Q: Which two chains are under discussion?
The target, a putative ester cyclase from Hansschlegelia: MTRDELEALYRRYIACLNERRLDEAESFYWDELLYNGERMSRAEWRARAIEDSFAAMPDLQWSVEKLVIEEDFVAARLRDTATLTREWQGLRPTGRRAAFGENVFYRFRDGRIDEVWSIADVVALASPDPA
The binder, a nanobody, in its starting form: QVQLVESGGGLVQAGGSLRLSCAASGYISSLDSMGWYRQAPGKERELVAGIYLGSGGTYYADSVKGRFTISRDNAKNTVYLQMNSLKPEDTAVYYCAAYRDGEDVLDYWGQGTQVTVSS

Backbone model:
Amino acid sequence: MTRDELEALYRRYIACLNERRLDEAESFYWDELLYNGERMSRAEWRARAIEDSFAAMPDLQWSVEKLVIEEDFVAARLRDTATLTREWQGLRPTGRRAAFGENVFYRFRDGRIDEVWSIADVVALASPDPA
Amino acid sequence: QVQLVESGGGLVQAGGSLRLSCAASGYISSLDSMGWYRQAPGKERELVAGIYLGSGGTYYADSVKGRFTISRDNAKNTVYLQMNSLKPEDTAVYYCAAYRDGEDVLDYWGQGTQVTVSS
């Protein structure tokens, strides 16, 4: 797969997430993957990594700010926006939409993802302040 | 630069329905989304529902899914929140919000409209 083909595939994947076309989004994955070092099925990934996030942040959106593509790896710098609606990962809701950065590494195998490393700077979702 | 005017709030008995409207005016052509938040006394403001103006995709808080429906009228730059099966827990001031997402998230807010659901 050429770099340009992989970039187009990745941008289509992000569009699927943003448009909540989740059946199509999951088809970008093999039936099993490593997610942050944990082996899980595609169905477990969808439930735990995606649907739980949408439950906590119904308006979650991703924008691709940077892409680095080398061979079968995609490294993305994403800008995410969301409103947190419940306590999530120790963060308390603020009632306002916030932006935060996310760095993600994807390994593709034969055109589908089989490994993801994701870290997001979610502090902006909480009101640490202020008072 | 963006004005939001809510209408449709009021008093309704539990199990009833209300329809909120939010008309947007001003510099609105580049807004990314519009939606509804609510704030009950002594509680923090919370997301209720919204719509992305480009894709038409909608989103809902879990507490209102299946009961509330957001829609828009492109010709009038207006979003609507149809609220069915209302519960006393839905009592709040409902705020319309609109967003322009650039380097920062710019939010715009209406004045709010009171919804009171009596038992």

A: Both are numbered sequentially along the chain as shown. The outcomes discussed here are computed rankings of modelled interfaces, not measured affinities, and the structures are modelled too.

Q: Where does the starting nanobody sit on the target?

A: In the model, it covers a strand surface rich in arginine, plus nearby loops. From the binder's CDR3, Asp101 forms a salt bridge with target Arg79, Asp107 forms one with target Arg96, and Tyr99 and Val105 lie against target Arg97. Binder Ser33 in CDR1 and Tyr59 in CDR2 hydrogen-bond to Arg97. Binder Tyr52, also in CDR2, rests on target Gln61 and hydrogen-bonds to the backbone of target Asp59. Framework residues Tyr37 and Leu47 cover target loop residues, among them Pro58 and Thr83.

Q: The first variant makes one CDR1 mutation, Ser33→Thr. How does it compare with the starting design?

A: It ranks lower, so Ser33 stays. Thr33 keeps the hydrogen bond to target Arg97, so the listed contacts don't explain the drop. Threonine's extra methyl group may be a little awkward here, but that is only an inference.

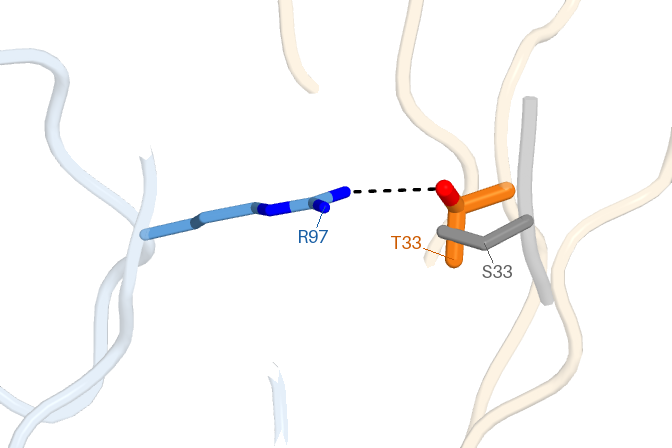
Ser33→Thr beside target Arg97, with the old side chain in gray, the new one in orange and the target in blue. Here and below, any dashes link polar atoms that lie close in one sampled model; a bond that most other predictions lack is treated as absent in the text.

Q: Next comes CDR3, where Tyr99 lies against target Arg97. What does Tyr99→Phe do?

A: This variant is predicted to boost binding, and Phe99 joins the running best. The ring still lies against Arg97, while the surroundings change. Binder Asp101 trades its salt bridge with target Arg79 for one with Arg97 and also touches target Thr81, and binder Arg45 gains a hydrogen bond to the backbone of target Gly95. The tyrosine hydroxyl had no listed contact with the target, so losing it probably costs little.

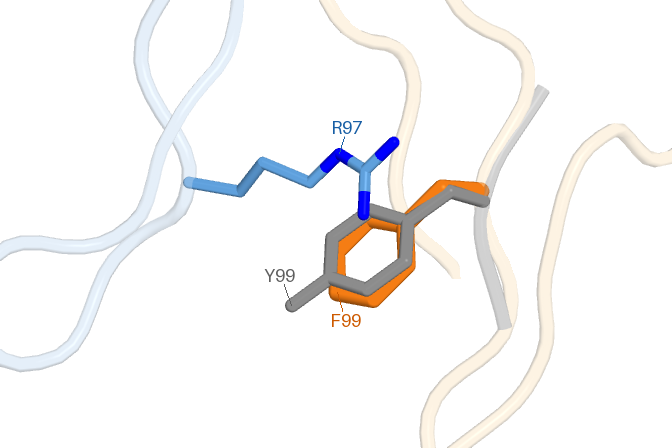
Tyr99→Phe beside target Arg97.

Q: Three neighbours in CDR3 now change together: Asp101→Leu, Gly102→Thr and Glu103→Gly. What is the result?

A: The trio ranks lower than the running best and is not kept. Leu101 still touches target Thr81 and lies against Arg97, but the salt bridge to Arg97 is gone. Thr102 has no lasting contact, whereas Gly102 had a backbone hydrogen bond to target Arg79. Position 103 has only slight contact with the target before and after. Binder Tyr52 gains a hydrogen bond to Arg97, and Val105 moves off it. Losing a negative charge beside arginines is a likely handicap, though the trio can't show which mutation does the harm.

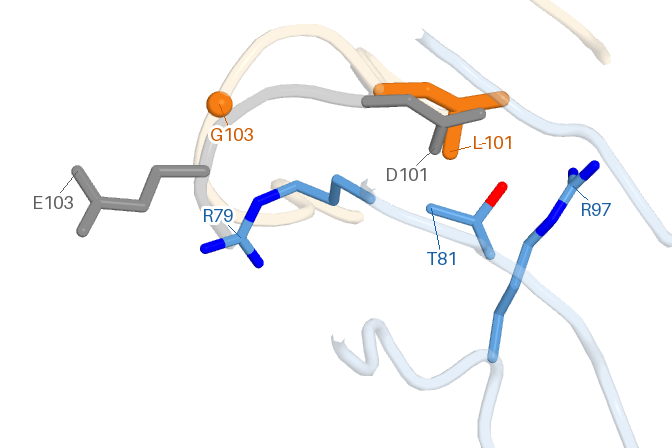
Asp101→Leu and Glu103→Gly near target Arg79, Thr81 and Arg97.

Q: Another trio spans two loops: Tyr52→Phe and Gly57→Val in CDR2, with Glu103→Gly in CDR3. How does it fare?

A: It ranks higher, and all three mutations enter the running best. Phe52 gives up the hydrogen bond to the backbone of target Asp59 but lies against both Asp59 and Gln61. Val57 touches target Glu19, where glycine had no lasting contact. Gly103 makes a backbone hydrogen bond to target Arg79. Meanwhile, the salt bridge to Arg97 passes from binder Asp101 to binder Asp32. The added nonpolar surface in CDR2 may help, but the gain belongs to the group, since no single mutation is isolated.

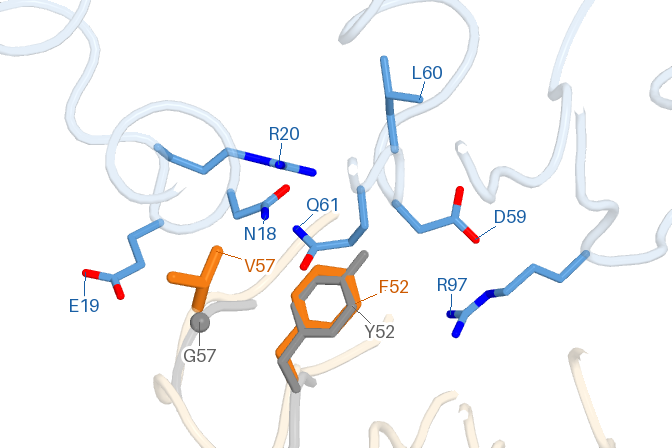
Tyr52→Phe and Gly57→Val near target Asn18, Glu19, Arg20, Asp59, Leu60, Gln61 and Arg97.

Q: Position 33 comes up again, this time with a charge: Ser33→Asp. Does it matter?

A: Hardly: the variant ranks level with the running best, which keeps Ser33. Asp33 replaces the hydrogen bond to target Arg97 with a salt bridge, and binder Asp107 gains one with target Arg96. In exchange, Asp32 loses its salt bridge with Arg97, and Val105 loses touch with target Thr81. The new acid probably takes over a partner that Asp32 already had, so little is added overall.

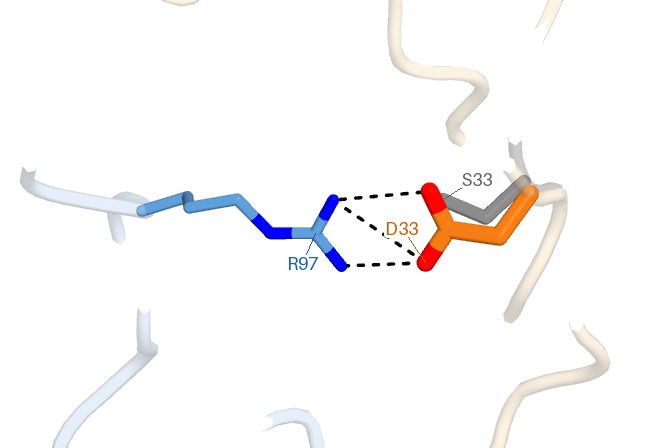
Ser33→Asp beside target Arg97.

Q: What happens when Ile28→Thr in CDR1, Ser55→Asn in CDR2 and Val105→Ile in CDR3 are combined?

A: Predicted binding falls sharply, and the running best is unchanged. The model gives no dependable placement for this variant, so its new contacts can't be read. Before the change, Ile28 had no lasting contact, Ser55 only grazed target Glu19, and Val105 lay against target Thr81 and Arg97. Nothing here shows which mutation is responsible.

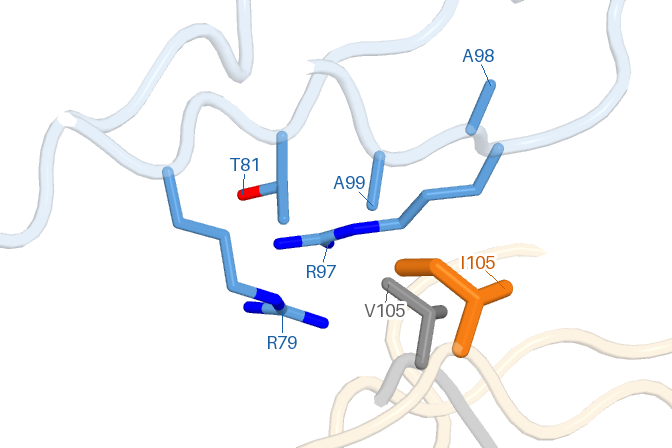
Val105→Ile near target Arg79, Thr81, Arg97, Ala98 and Ala99.

Q: Phe52 lies against target Asp59 and Gln61. What if it becomes leucine, Phe52→Leu, with nothing else altered?

A: The variant ranks far lower, and Phe52 stays. The prediction no longer settles on a trustworthy pose, so there are no new contacts to compare. Leucine is nonpolar too, but it lacks the flat aromatic ring, which suggests that the ring itself matters at this spot.

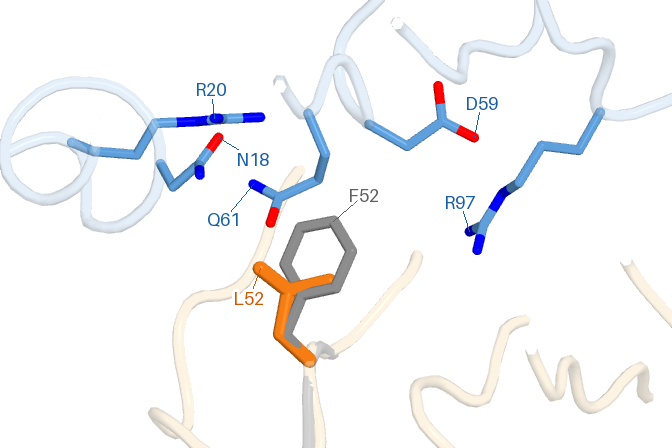
Phe52→Leu, with the variant laid onto the earlier design's pose, near target Asn18, Arg20, Asp59, Gln61 and Arg97.

Q: Ser55→Asn is now tested alone. Where does it land?

A: Far below the running best, which keeps Ser55. This one mutation is enough to cost the model its reliable pose, so it could account for much of the earlier trio's fall. Ser55 makes only slight contact with target Glu19, and that contact doesn't explain so large an effect. Asparagine's greater bulk may be hard to fit, but this remains a guess.

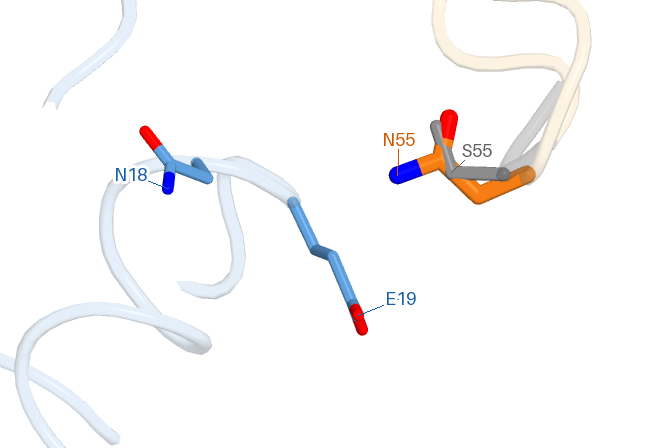
Ser55→Asn, with the variant laid onto the earlier design's pose, near target Asn18 and Glu19.

Q: And Val105→Ile alone?

A: It is predicted to leave binding about where it was, and Val105 is retained. Ile105 still lies against target Thr81 and Arg97 and reaches Ala98 and Ala99 as well, while binder Tyr59 loses its hydrogen bond to Arg97. The larger side chain adds contact, but that lost bond may offset it.

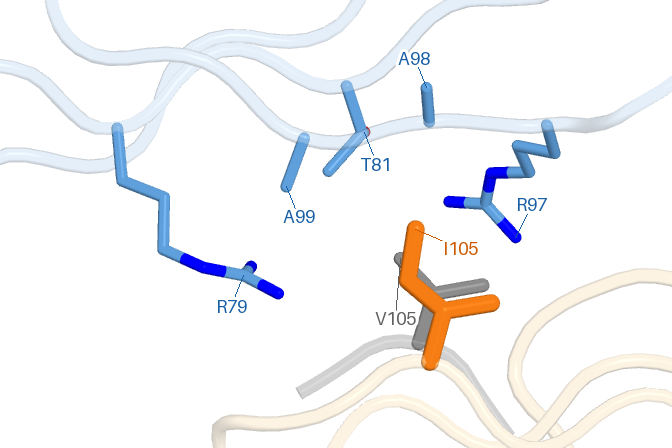
Val105→Ile near target Arg79, Thr81, Arg97, Ala98 and Ala99.

Q: Phe99 sits against an arginine. Would an acid do as well there, as in Phe99→Asp?

A: About as well: the two rank level, and Phe99 stays in the running best. Asp99 still touches target Arg97 and adds a salt bridge to it, and binder Leu106 now reaches Arg97 too. However, Asp32 loses its own salt bridge with that arginine. As at position 33, one acid seems to replace another at the same partner.

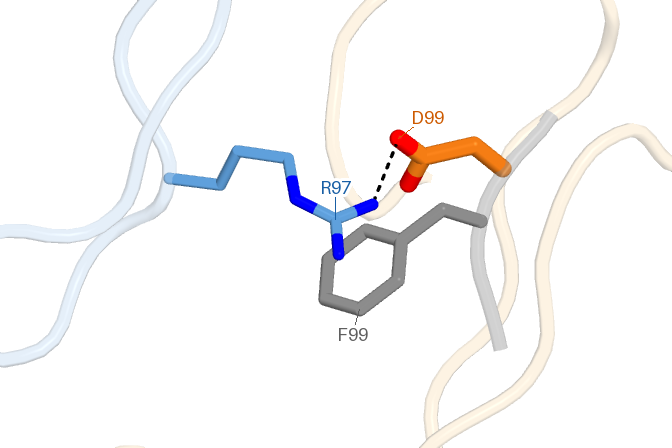
Phe99→Asp beside target Arg97.

Q: The next variant combines Gly54→Ala in CDR2 with Asp104→Glu and Val105→Ile in CDR3. What does the trio do?

A: Predicted binding is essentially unchanged, and none of the three is adopted. Ala54 has no lasting contact, as with glycine before it, and Glu104 only grazes target Arg79, as Asp104 does. Ile105 again extends to target Ala98 and Ala99. The first two mutations keep the local picture and the charge at 104, which fits a flat result.

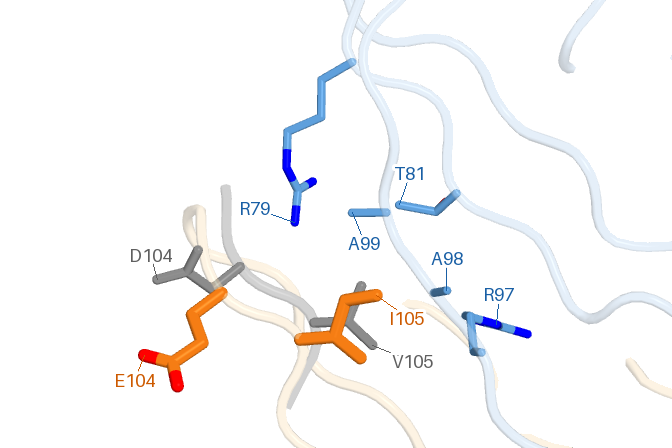
Val105→Ile and Asp104→Glu near target Arg79, Thr81, Arg97, Ala98 and Ala99.

Q: What about Phe52→Leu and Tyr59→His in CDR2 together with Phe99→Tyr in CDR3?

A: This variant is predicted to diminish binding severely, so the running best stands. The binder settles in a shifted pose. Leu52 and Tyr99 keep their predecessors' contacts, but His59 retains only target Pro58 and Asp59, without the hydrogen bond to Arg97. Framework contacts move as well: Tyr37 leaves target Thr83 for the backbone of Gly95, Arg45 loses its bond there, and binder Lys65 comes near target Arg86, two positive charges that should repel. Phe52→Leu is already harmful alone, so the other two can't be judged from this.

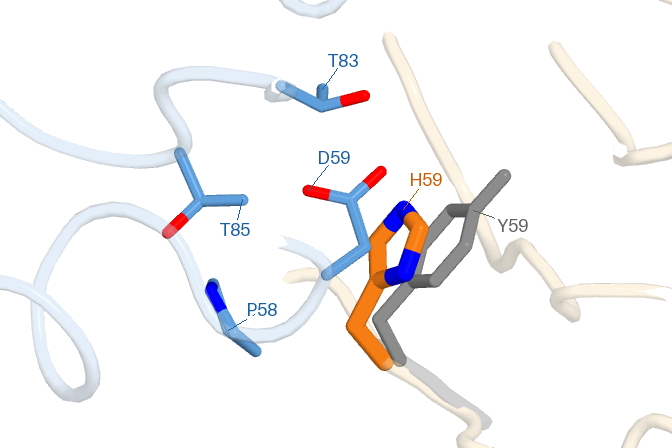
Tyr59→His, with the old binder laid onto the new pose, near target Pro58, Asp59, Thr83 and Thr85.

Q: One mutation in each CDR comes next: Asp32→Glu, Phe52→Val and Asp104→Thr. How does that rank?

A: Much lower, and nothing is carried forward. No reliable pose emerges, so the replacements' contacts are unknown. What is at stake is Asp32's salt bridge with target Arg97, Phe52's contact with Asp59 and Gln61, and Asp104's slight touch on Arg79. Valine, like leucine, lacks an aromatic ring at position 52, which may be part of the problem, though the three changes are not separated.

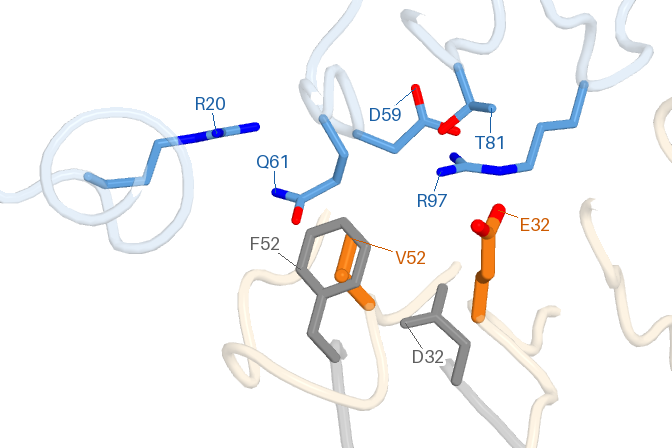
Phe52→Val and Asp32→Glu near target Arg20, Asp59, Gln61, Thr81 and Arg97.

Q: Gly103 touches the target only through a backbone hydrogen bond to Arg79. What does the large Gly103→Trp mutation do?

A: It is predicted to boost binding, and Trp103 enters the running best. The new side chain lies against target Glu65, Arg79, Phe100 and Gly101 and hydrogen-bonds to Glu65. Binder Asp101 recovers its salt bridge with Arg97 and both touches and hydrogen-bonds to Thr81. Asp32, Ser33 and Tyr59 all lose their bonds to Arg97. The broad aromatic surface of tryptophan, where glycine has no side chain, probably outweighs those losses.

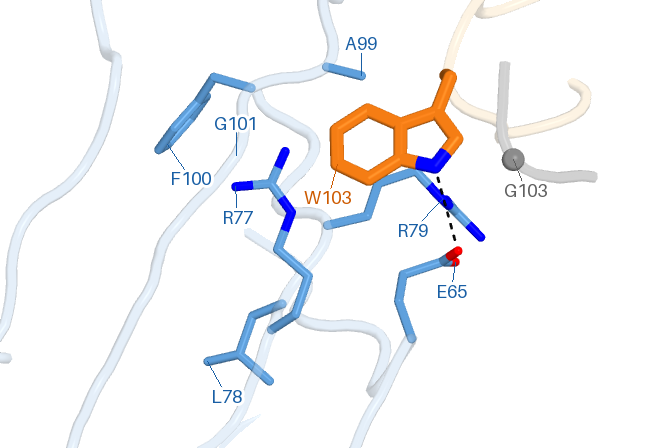
Gly103→Trp, with the old binder laid onto the new pose, near target Glu65, Arg77, Leu78, Arg79, Ala99, Phe100 and Gly101.

Q: Beside that tryptophan, Gly102 has slight contact with target Arg79, Thr81 and Ala99. What follows from Gly102→Gln?

A: The variant ranks lower, and Gly102 remains. Gln102 itself only grazes Arg79, but its neighbour is disturbed: Asp101 gives up Thr81 and its salt bridge with Arg97 for one with Arg79. Asp32 and Ser33 bond to Arg97 again, without making up the difference. A side chain at 102 may restrict how the loop places Asp101.

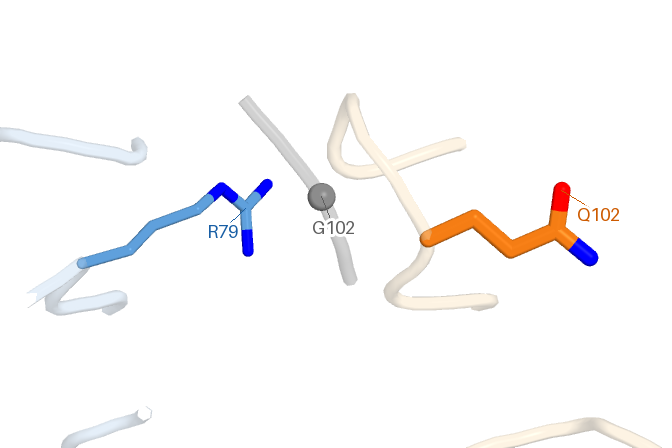
Gly102→Gln beside target Arg79.

Q: And if three CDR3 positions change at once, Asp101→Glu, Gly102→Lys and Val105→Arg?

A: Predicted binding drops steeply, and the running best is kept. The model finds no dependable pose, so only the old contacts are known: Asp101 with Thr81 and Arg97, Gly102 with its slight touches, and Val105 against Arg97 and Ala98. Lysine and arginine bring positive charge to a patch already full of arginine, so repulsion is a likely factor, but the individual effects can't be told apart.

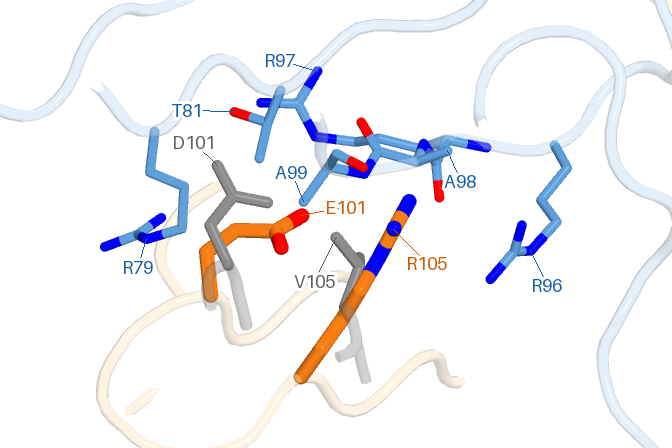
Val105→Arg and Asp101→Glu, with the variant laid onto the earlier design's pose, near target Arg79, Thr81, Arg96, Arg97, Ala98 and Ala99.

Q: Which design is the overall best, then?

A: It is the one carrying Tyr52→Phe, Gly57→Val, Tyr99→Phe and, at position 103, tryptophan in place of the original glutamate. It ranks far higher than the starting design, with a confidently modelled interface.
The final binder: QVQLVESGGGLVQAGGSLRLSCAASGYISSLDSMGWYRQAPGKERELVAGIFLGSGVTYYADSVKGRFTISRDNAKNTVYLQMNSLKPEDTAVYYCAAFRDGWDVLDYWGQGTQVTVSS

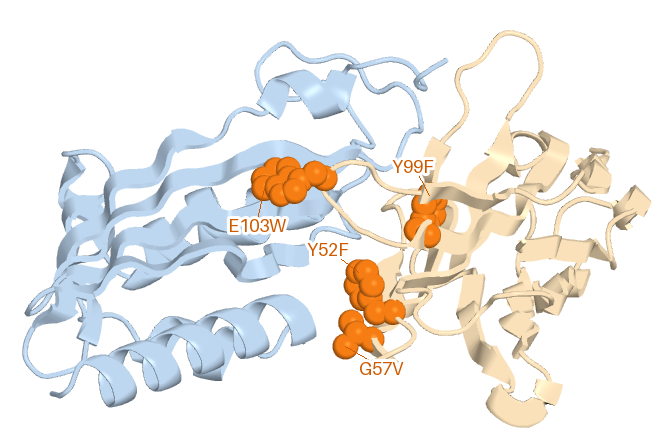
The whole final complex, with the target in pale blue, the binder in pale orange and the side chains that differ from the start as orange spheres.

Q: What does this target want from a binder?

A: The predictions favor aromatic side chains at two places. At binder position 52, phenylalanine lies against target Asp59 and Gln61; leucine alone is very costly, and valine appears only in a failing group. At 103, tryptophan clearly outranks glycine by covering target Glu65, Arg79, Phe100 and Gly101.

Position 99 is more tolerant. Phenylalanine ranks above tyrosine, yet aspartate matches phenylalanine, so contact with target Arg97 seems to matter more than aromaticity.

The arginines favor acids, and Asp101 serves Arg97 and Thr81 in the final model. Its replacements, leucine and glutamate, fail only in company, so its own weight is unproven. Extra acids at 33 or 99 bring no net gain, apparently because they compete for Arg97.

Small residues suit some positions. Glycine is favored at 102, where glutamine alone ranks lower, and serine at 55, where asparagine alone is very damaging. At 33, serine outranks threonine. Position 105 accepts valine or isoleucine, while arginine there appears only in a failing group. Valine at 57 touches target Glu19 and belongs to a successful group, so its share of the credit is uncertain.

Tyr37, Arg45 and Leu47 also support the final interface, but none of them is varied, so their importance is inferred from contacts alone. One possible weak point remains: binder Asp107 lies near target Asp129, and two negative charges should repel. Above all, the predictions advise against losing the ring at 52, enlarging 55 to asparagine or crowding 102, and they give reason for caution about adding positive charge beside the target's arginines.